# Reshaping a nanobody's interface with Holliday junction resolvase

The target was Holliday junction resolvase from an uncultured archaeon.

Target sequence: MNKIDIQRKRNDIRRLFKHSSGIHVNCIRINTGNTEEHERAKFDLCWRLQKLGHHFITEAEFEKGGRADLVNLDLGKCYEIVKSEGKKSIQLKQTKYPLPIEVFEI

Starting nanobody, numbered sequentially along the chain: QVQLQESGGGLVQAGGSLRLSCAKSGRTDGIFTMGWFRQAPGKEREFVAAIFLISGYTNYADSVKGRFTILRDKGMNTAYLQMNSLEPEDTAVYYCAASEYPSFREKYFAFWGQGTQVTVSS

A model of the two together, with the target as the first chain:
């Protein structure tokens, strides 16, 4: 896949998100409403994506509603970091989000 | 796929110190977390300490806070547990463990070492 095709795919995924989120490609944005453990786990995930050469956005708000902790723009999937309340909340997000969700319990 | 090798266990007097080491090998590029658990005879295995390898964020059991320090080397292939002010209650087999998740929950540690004995005498 050439660079133009890769960037077009990334842009197609990015269009799922509000402009306020989608402009922060490859930026690790802290959410002060989350615990330090949550944000440290998010950092480790983001760093791994950056080493793989994948593009990502954090704190990503979908145009249709909902917010993902982290989105991989190359693979077209969300990563959700959860501590204690997981399964029903994640099941609900999976019915609403236009991208598959991978869950990381901390 | 991932192998963990502990070293550094032994006999030490109360108030003394030991440093445990755990080296990972094999297909290790997916490992986010390394940590230590321990099991005394007749007790359930319990969490001791763990570290997120990239960020360096650590978590400790309350019983060891201030006495034990978890570290990793720059290459992130080895985790260390510096154990100070040891007490007889710290006597256990210590297991190194690794996780493919940035999590401190035991259920996410899929790879385990064989264990190293730490004995603290009074």
């Amino acid at each position: 896949m050439n660079k133009i095709d890769i960037q077009r795919k990334r842009n197609d995924i990015r269009r799922l998100f509000k402009h306020s989120s989608g402009i922060h490609v490859n930026c690790i944005r802290i959410n002060t409403g989350n615990t330090e453990e949550h944000e440290r786990a998010k950092f480790d995930l983001c760093w791994r994506l950056q080493k793989l050469g994948h593009h990502f956005i954090t704190e990503a708000e979908f145009e249709k509603g909902g917010r993902a902790d982290l989105v991989n723009l190359d693979l077209g999937k969300c990563y959700e970091i959860v501590k204690s309340e997981g399964k029903k909340s994640i099941q609900l997000k999976q019915t609403k989000y236009p991208l598959p969700i991978e869950v990381f319990e901390i | 796929q991932v192998q963990l090798q502990e070293s550094g266990g032994g006999l030490v007097q109360a108030g003394g110190s030991l440093r445990l080491s755990c080296a990972k090998s094999g297909r290790t590029d997916g490992i986010f977390t390394m940590g230590w658990f321990r099991q005394a005879p007749g007790k359930e295995r319990e969490f001791v300490a763990a570290i997120f390898l990239i960020s360096g964020y650590t978590n400790y059991a309350d019983s060891v806070k201030g006495r034990f320090t978890i570290l990793r080397d720059k290459g992130m292939n080895t985790a260390y547990l510096q154990m100070n002010s040891l007490e007889p209650e710290d006597t256990a087999v210590y297991y190194c463990a690794a996780s493919e998740y940035p999590s401190f929950r035991e259920k996410y540690f899929a790879f385990w070492g064989q264990g190293t004995q730490v004995t603290v005498s009074s």

All structures and outcomes here were computed rather than measured, and real binding may differ.

## CDR2 and the target helix

The first round tested Phe52Trp in CDR2, and predicted affinity was far lower. In the parent, the best design so far, Phe52 lay against Arg40 and Ala41 of a target helix. With tryptophan, the nanobody could not be placed with confidence, perhaps because the larger ring fitted poorly there.

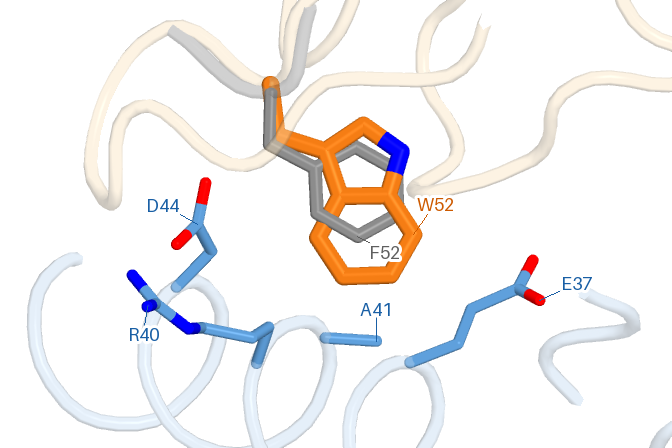
Phe52Trp laid onto the parent's pose, with the old side chain gray, the new one orange, and target Glu37, Arg40, Ala41 and Asp44 blue. The close-ups each come from a single predicted structure, whose polar contacts are dashed; the description keeps to bonds found in a majority of the models.

Phe52Tyr also gave a far lower predicted affinity. It added only a hydroxyl to the ring that had met target Arg40 and Ala41, yet no reliable complex emerged. Burying a polar group without a good partner may have been costly.

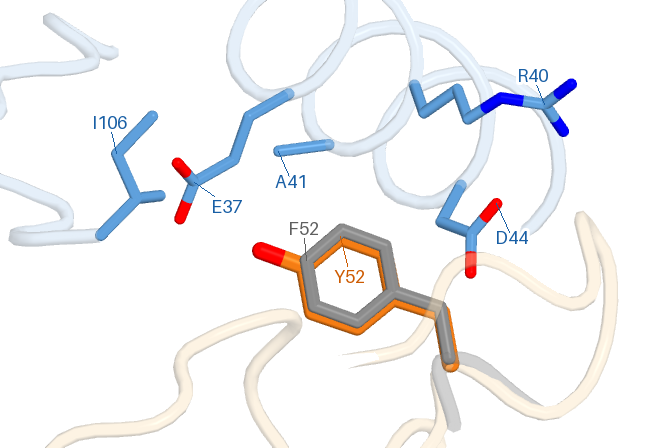
Phe52Tyr beside target Glu37, Arg40, Ala41, Asp44 and Ile106.

With Ser55Gly, predicted affinity fell steeply. The serine had touched target Arg40 and Phe43, hydrogen-bonding to Arg40 and Asp44 through its backbone and to Asp44 through its hydroxyl. Glycine left the binding mode uncertain, plausibly because it removed that hydroxyl and loosened the loop.

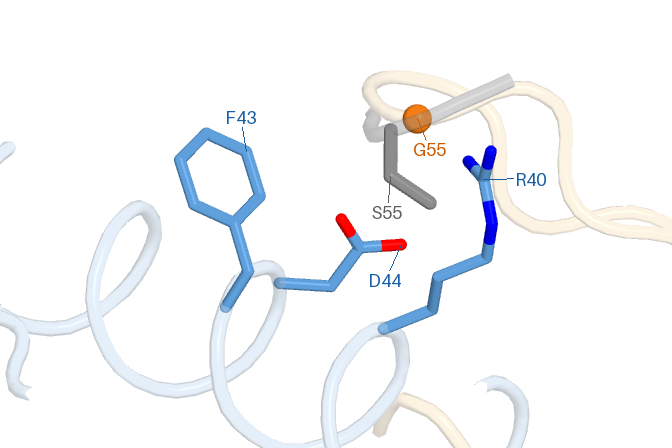
Ser55Gly with target Arg40, Phe43 and Asp44.

## CDR3 aromatics and the target's glutamates

Tyr108Gly lowered predicted affinity. The tyrosine had rested against target Glu105 and hydrogen-bonded to it. Glycine had no side chain for either role, which may explain why the variant found no dependable placement.

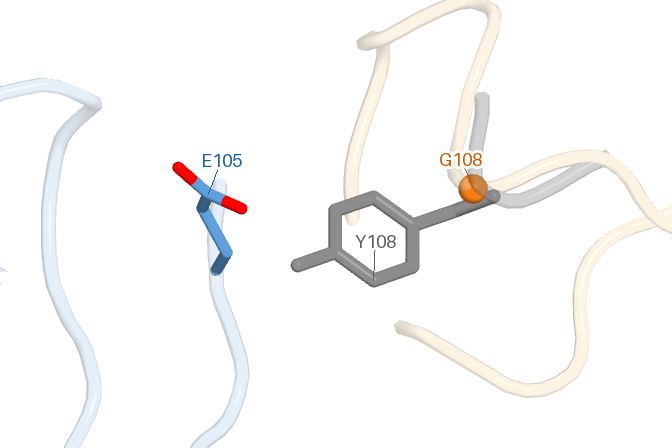
Tyr108Gly with target Glu105.

The next round made Phe104Trp in the nanobody, and predicted affinity was higher. Phenylalanine had simply leaned on target Glu37, whereas tryptophan hydrogen-bonded to it and also reached target Ile106. The indole NH probably helped, offering the carboxylate a donor that phenylalanine lacks. Contacts shifted elsewhere too, with the nanobody's Phe52 replacing Phe32 against target Asp44. This variant became the parent.

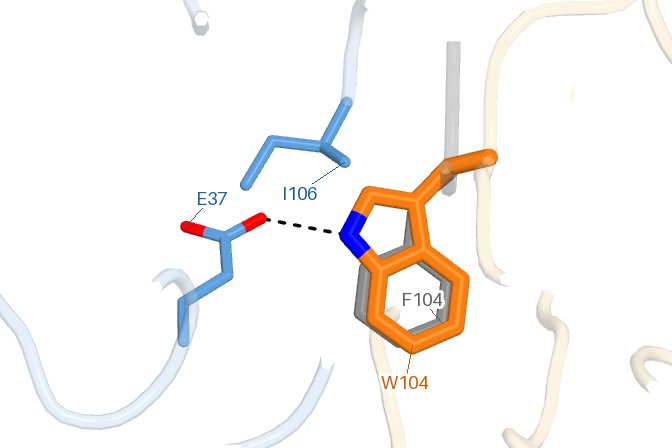
Phe104Trp with target Glu37 and Ile106.

## Aromatic positions across CDR2 and CDR3

On the new parent, Phe52Trp gave a lower predicted affinity. The tryptophan kept target Arg40 and Ala41, lost Asp44 and added Glu37 and Ile106. Those additions were also the partners of the nanobody's Trp104, so the indoles may have competed for space. Phe52 stayed.

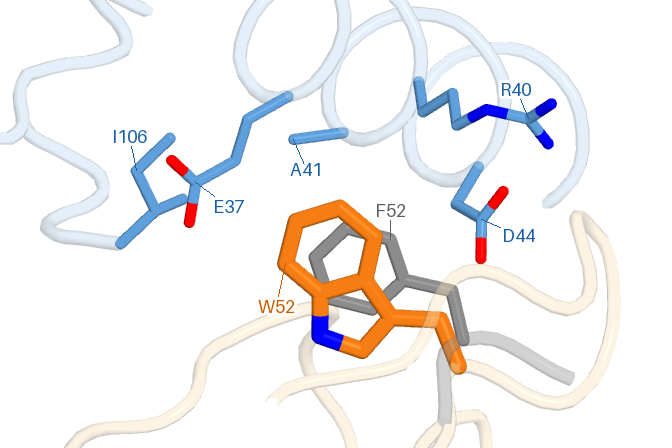
Phe52Trp among target Glu37, Arg40, Ala41, Asp44 and Ile106.

Tyr57Gln sent predicted affinity far lower. The tyrosine had spread across target Glu36, Glu37 and Arg40, and with glutamine no trustworthy arrangement was found. A flexible amide was probably a poor replacement for a broad ring lying over these long side chains.

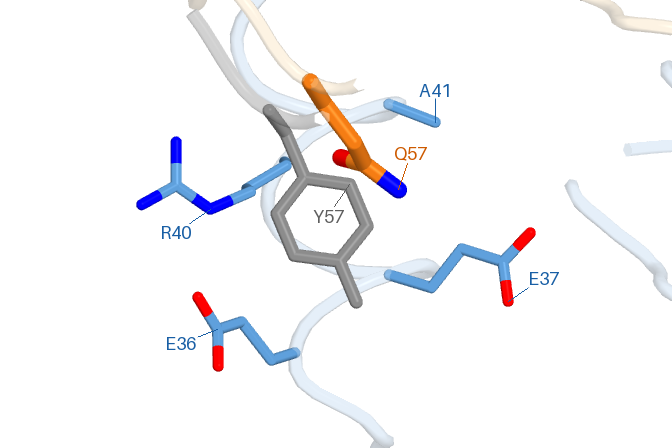
Tyr57Gln with target Glu36, Glu37, Arg40 and Ala41.

Tyr101Gln, in CDR3, raised predicted affinity and was carried forward. Tyrosine had touched target Arg48 and Phe104, and glutamine kept only the latter. In CDR1, Gly30 gained a backbone hydrogen bond to target Arg48, and Phe32 settled against target Asp44 and Leu45. Other contacts disappeared, including a backbone bond from the nanobody's Glu100 to target Arg48. The slimmer side chain may have let CDR1 sit better, though these exchanges gave no clear explanation.

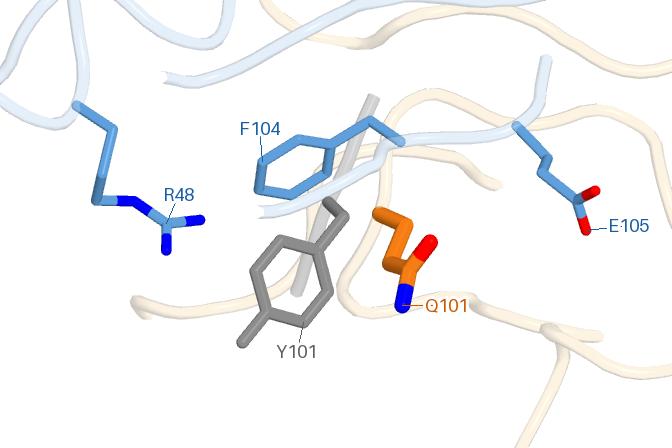
Tyr101Gln with target Arg48, Phe104 and Glu105.

Phe52Trp was then tried on the parent carrying Gln101 and Trp104, and predicted affinity was much lower. The indole added target Glu37 and Ile106 to the existing Arg40 and Ala41 contacts. However, the nanobody's nearby Ile54 lost its contact with target Phe43 and its backbone bond to Asp44. The bigger ring seemed to gain its reach by unseating a neighbour.

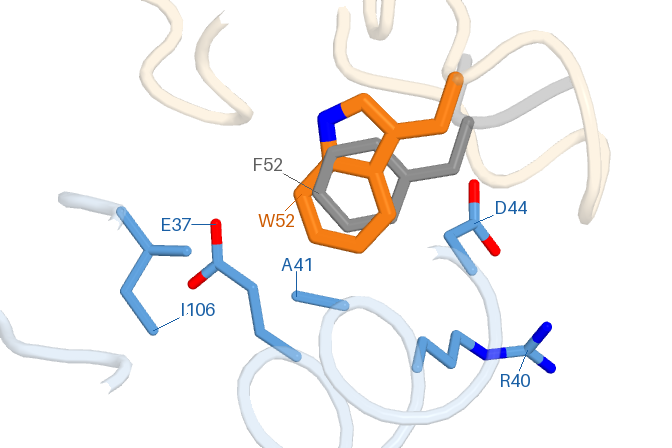
Phe52Trp near target Glu37, Arg40, Ala41, Asp44 and Ile106.

## Near the target's acidic residues

After Ser103Asp, predicted affinity was far below the parent's. Serine had hydrogen-bonded to the backbone of Glu105 in a target strand, and the aspartate variant had no well-defined position on the target. Aspartate normally cannot donate such a bond, and its charge may also have been repelled by that glutamate.

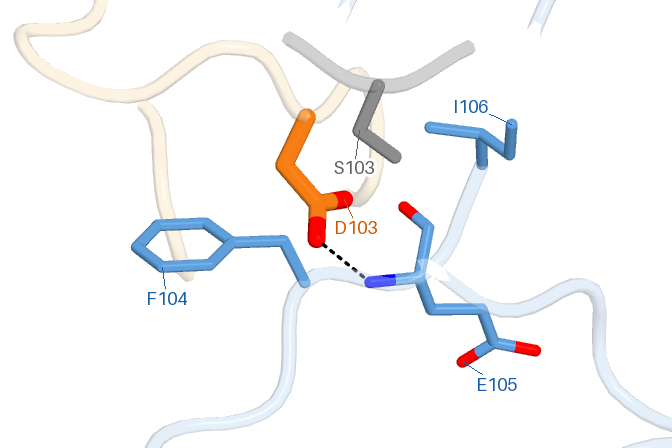
Ser103Asp with target Phe104, Glu105 and Ile106.

Tyr57Lys produced a large drop in predicted affinity. Lysine still touched target Glu36 and Arg40 and even formed a salt bridge with Glu36, but it lost Glu37. Together with the glutamine result, this suggested that the site valued a flat aromatic face over a complementary charge.

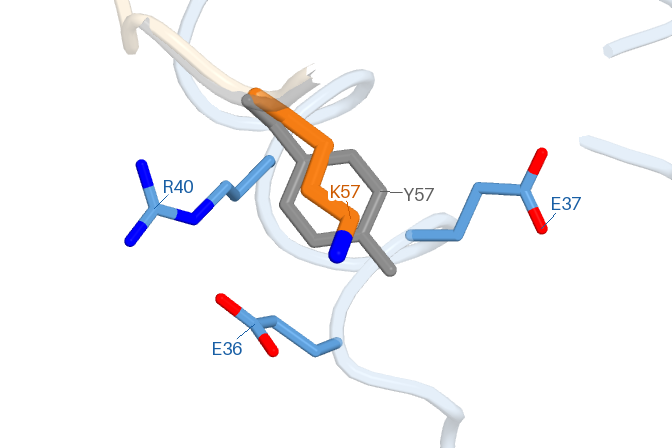
Tyr57Lys with target Glu36, Glu37 and Arg40.

## CDR3 and the target's C-terminal end

For Tyr108Ala, predicted affinity came out lower. Alanine made no lasting contact with the target, giving up both the hydrogen bond and the packing with Glu105. Since glycine had also fared worse, the likely cause in both rounds was the missing tyrosine side chain, rather than loop flexibility alone.

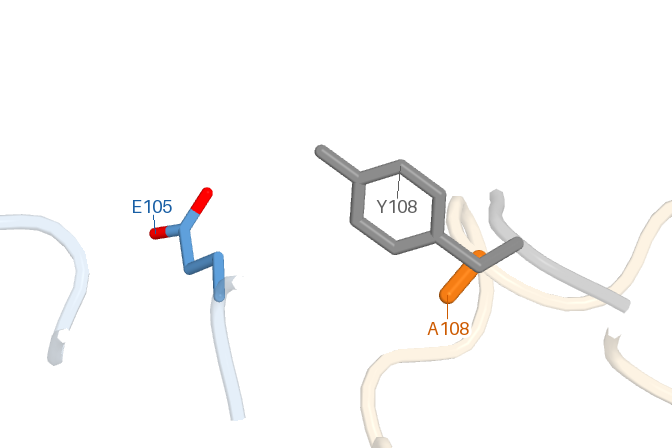
Tyr108Ala with target Glu105.

Arg105Gln left predicted affinity essentially unchanged. Arginine had hydrogen-bonded to the backbones of target Lys83 and Ile106 while lying against Glu105. Glutamine lost the Lys83 bond but kept the one to Ile106, added one to Glu105 and touched both residues. The trade appeared even, and the parent kept its arginine.

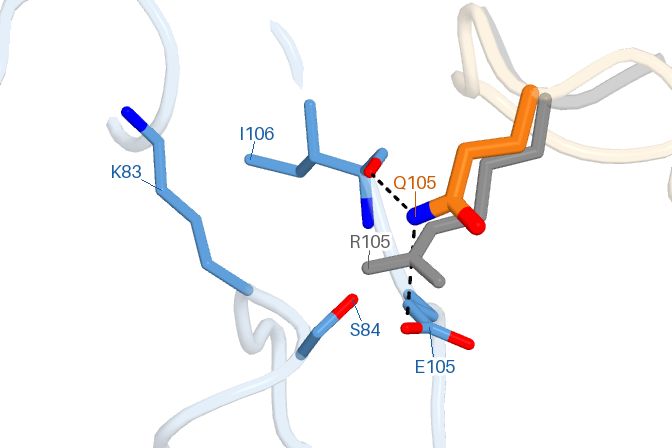
Arg105Gln with target Lys83, Ser84, Glu105 and Ile106.

## CDR1 and CDR2 around target Asp44

Phe32Leu, in CDR1, gave a higher predicted affinity and entered the parent. Phenylalanine had contacted target Asp44, Leu45 and Arg48, and leucine retained Asp44 and Arg48. Meanwhile, the nanobody's Ser55 gained a hydrogen bond to the backbone of target Arg40, and its Glu100 regained the backbone bond to target Arg48. A smaller hydrophobic side chain may have allowed the neighbouring loops to fit the helix more closely.

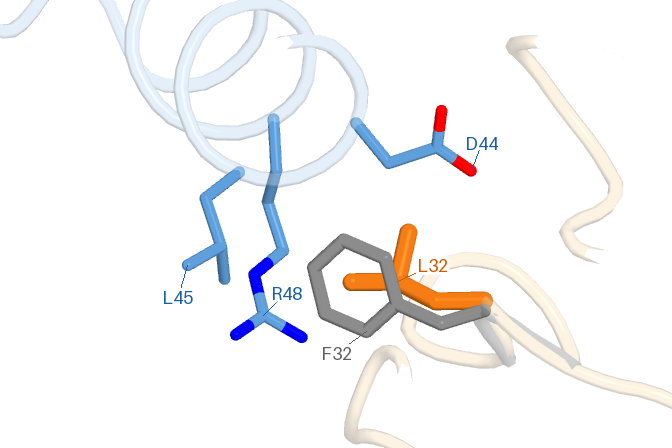
Phe32Leu with target Asp44, Leu45 and Arg48.

At the same position, Leu32Ser lowered predicted affinity. Serine only grazed target Asp44 and Arg48, where leucine had been well seated, and the bond from the nanobody's Ser55 to the target Arg40 backbone vanished. The position apparently needed moderate nonpolar bulk, and leucine was retained.

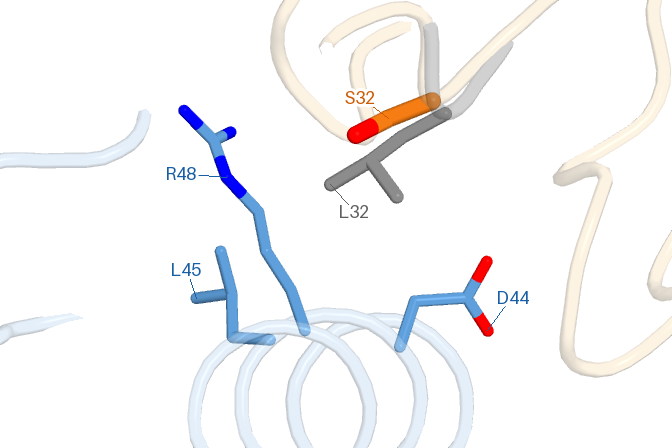
Leu32Ser with target Asp44, Leu45 and Arg48.

The substitution Ser55Thr led to lower predicted affinity. Threonine preserved the hydrogen bonds from its own backbone and the side-chain bond to target Asp44, and it added packing against Phe43 and Asp44. It lost the side-chain bond to the backbone of target Arg40, however. In this snug spot, the extra methyl group may have turned the hydroxyl from its preferred orientation.

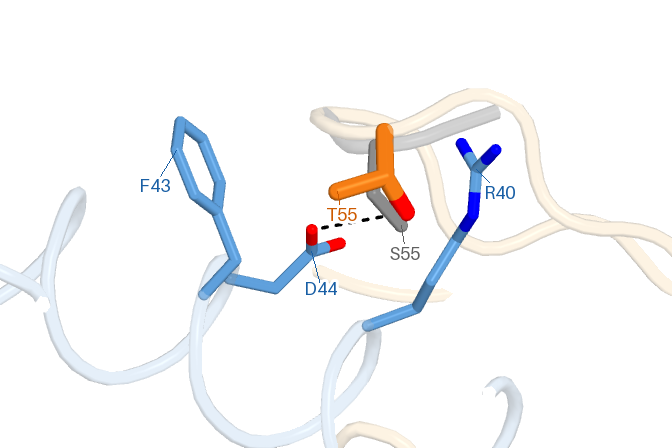
Ser55Thr with target Arg40, Phe43 and Asp44.

## The whole interface

The best design was Phe32Leu + Tyr101Gln + Phe104Trp, with a predicted affinity far higher than the starting nanobody's and a confidently modelled interface.

Final sequence: QVQLQESGGGLVQAGGSLRLSCAKSGRTDGILTMGWFRQAPGKEREFVAAIFLISGYTNYADSVKGRFTILRDKGMNTAYLQMNSLEPEDTAVYYCAASEQPSWREKYFAFWGQGTQVTVSS

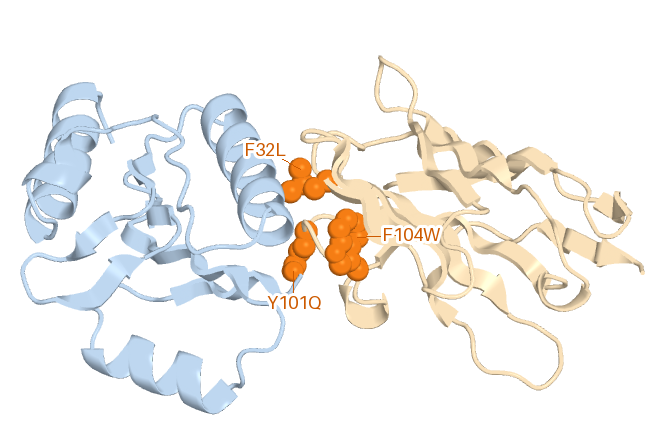
The final complex, with the target pale blue, the nanobody pale orange and the side chains changed by Phe32Leu + Tyr101Gln + Phe104Trp as orange spheres.

Along the target helix from Glu36 to Arg48, the predictions favored closely sized nanobody side chains: leucine at 32, phenylalanine at 52, a small unbranched hydroxyl at 55 and a tyrosine ring at 57. The nanobody's Ile54 and Pro102 added nonpolar contacts there but were never varied.

In CDR3, they favored tryptophan at 104 to donate a hydrogen bond to target Glu37, and glutamine over tyrosine at 101 beside target Phe104. Serine at 103 and tyrosine at 108 suited the backbone and side chain of target Glu105, respectively, while position 105 accepted either arginine or glutamine.

The predictions disfavored a larger or more polar ring at 52, glycine or branching at 55, a flexible polar chain at 57, an acid at 103 and very small residues at 32 or 108. Extra contacts, even a salt bridge, did not by themselves mean higher predicted affinity.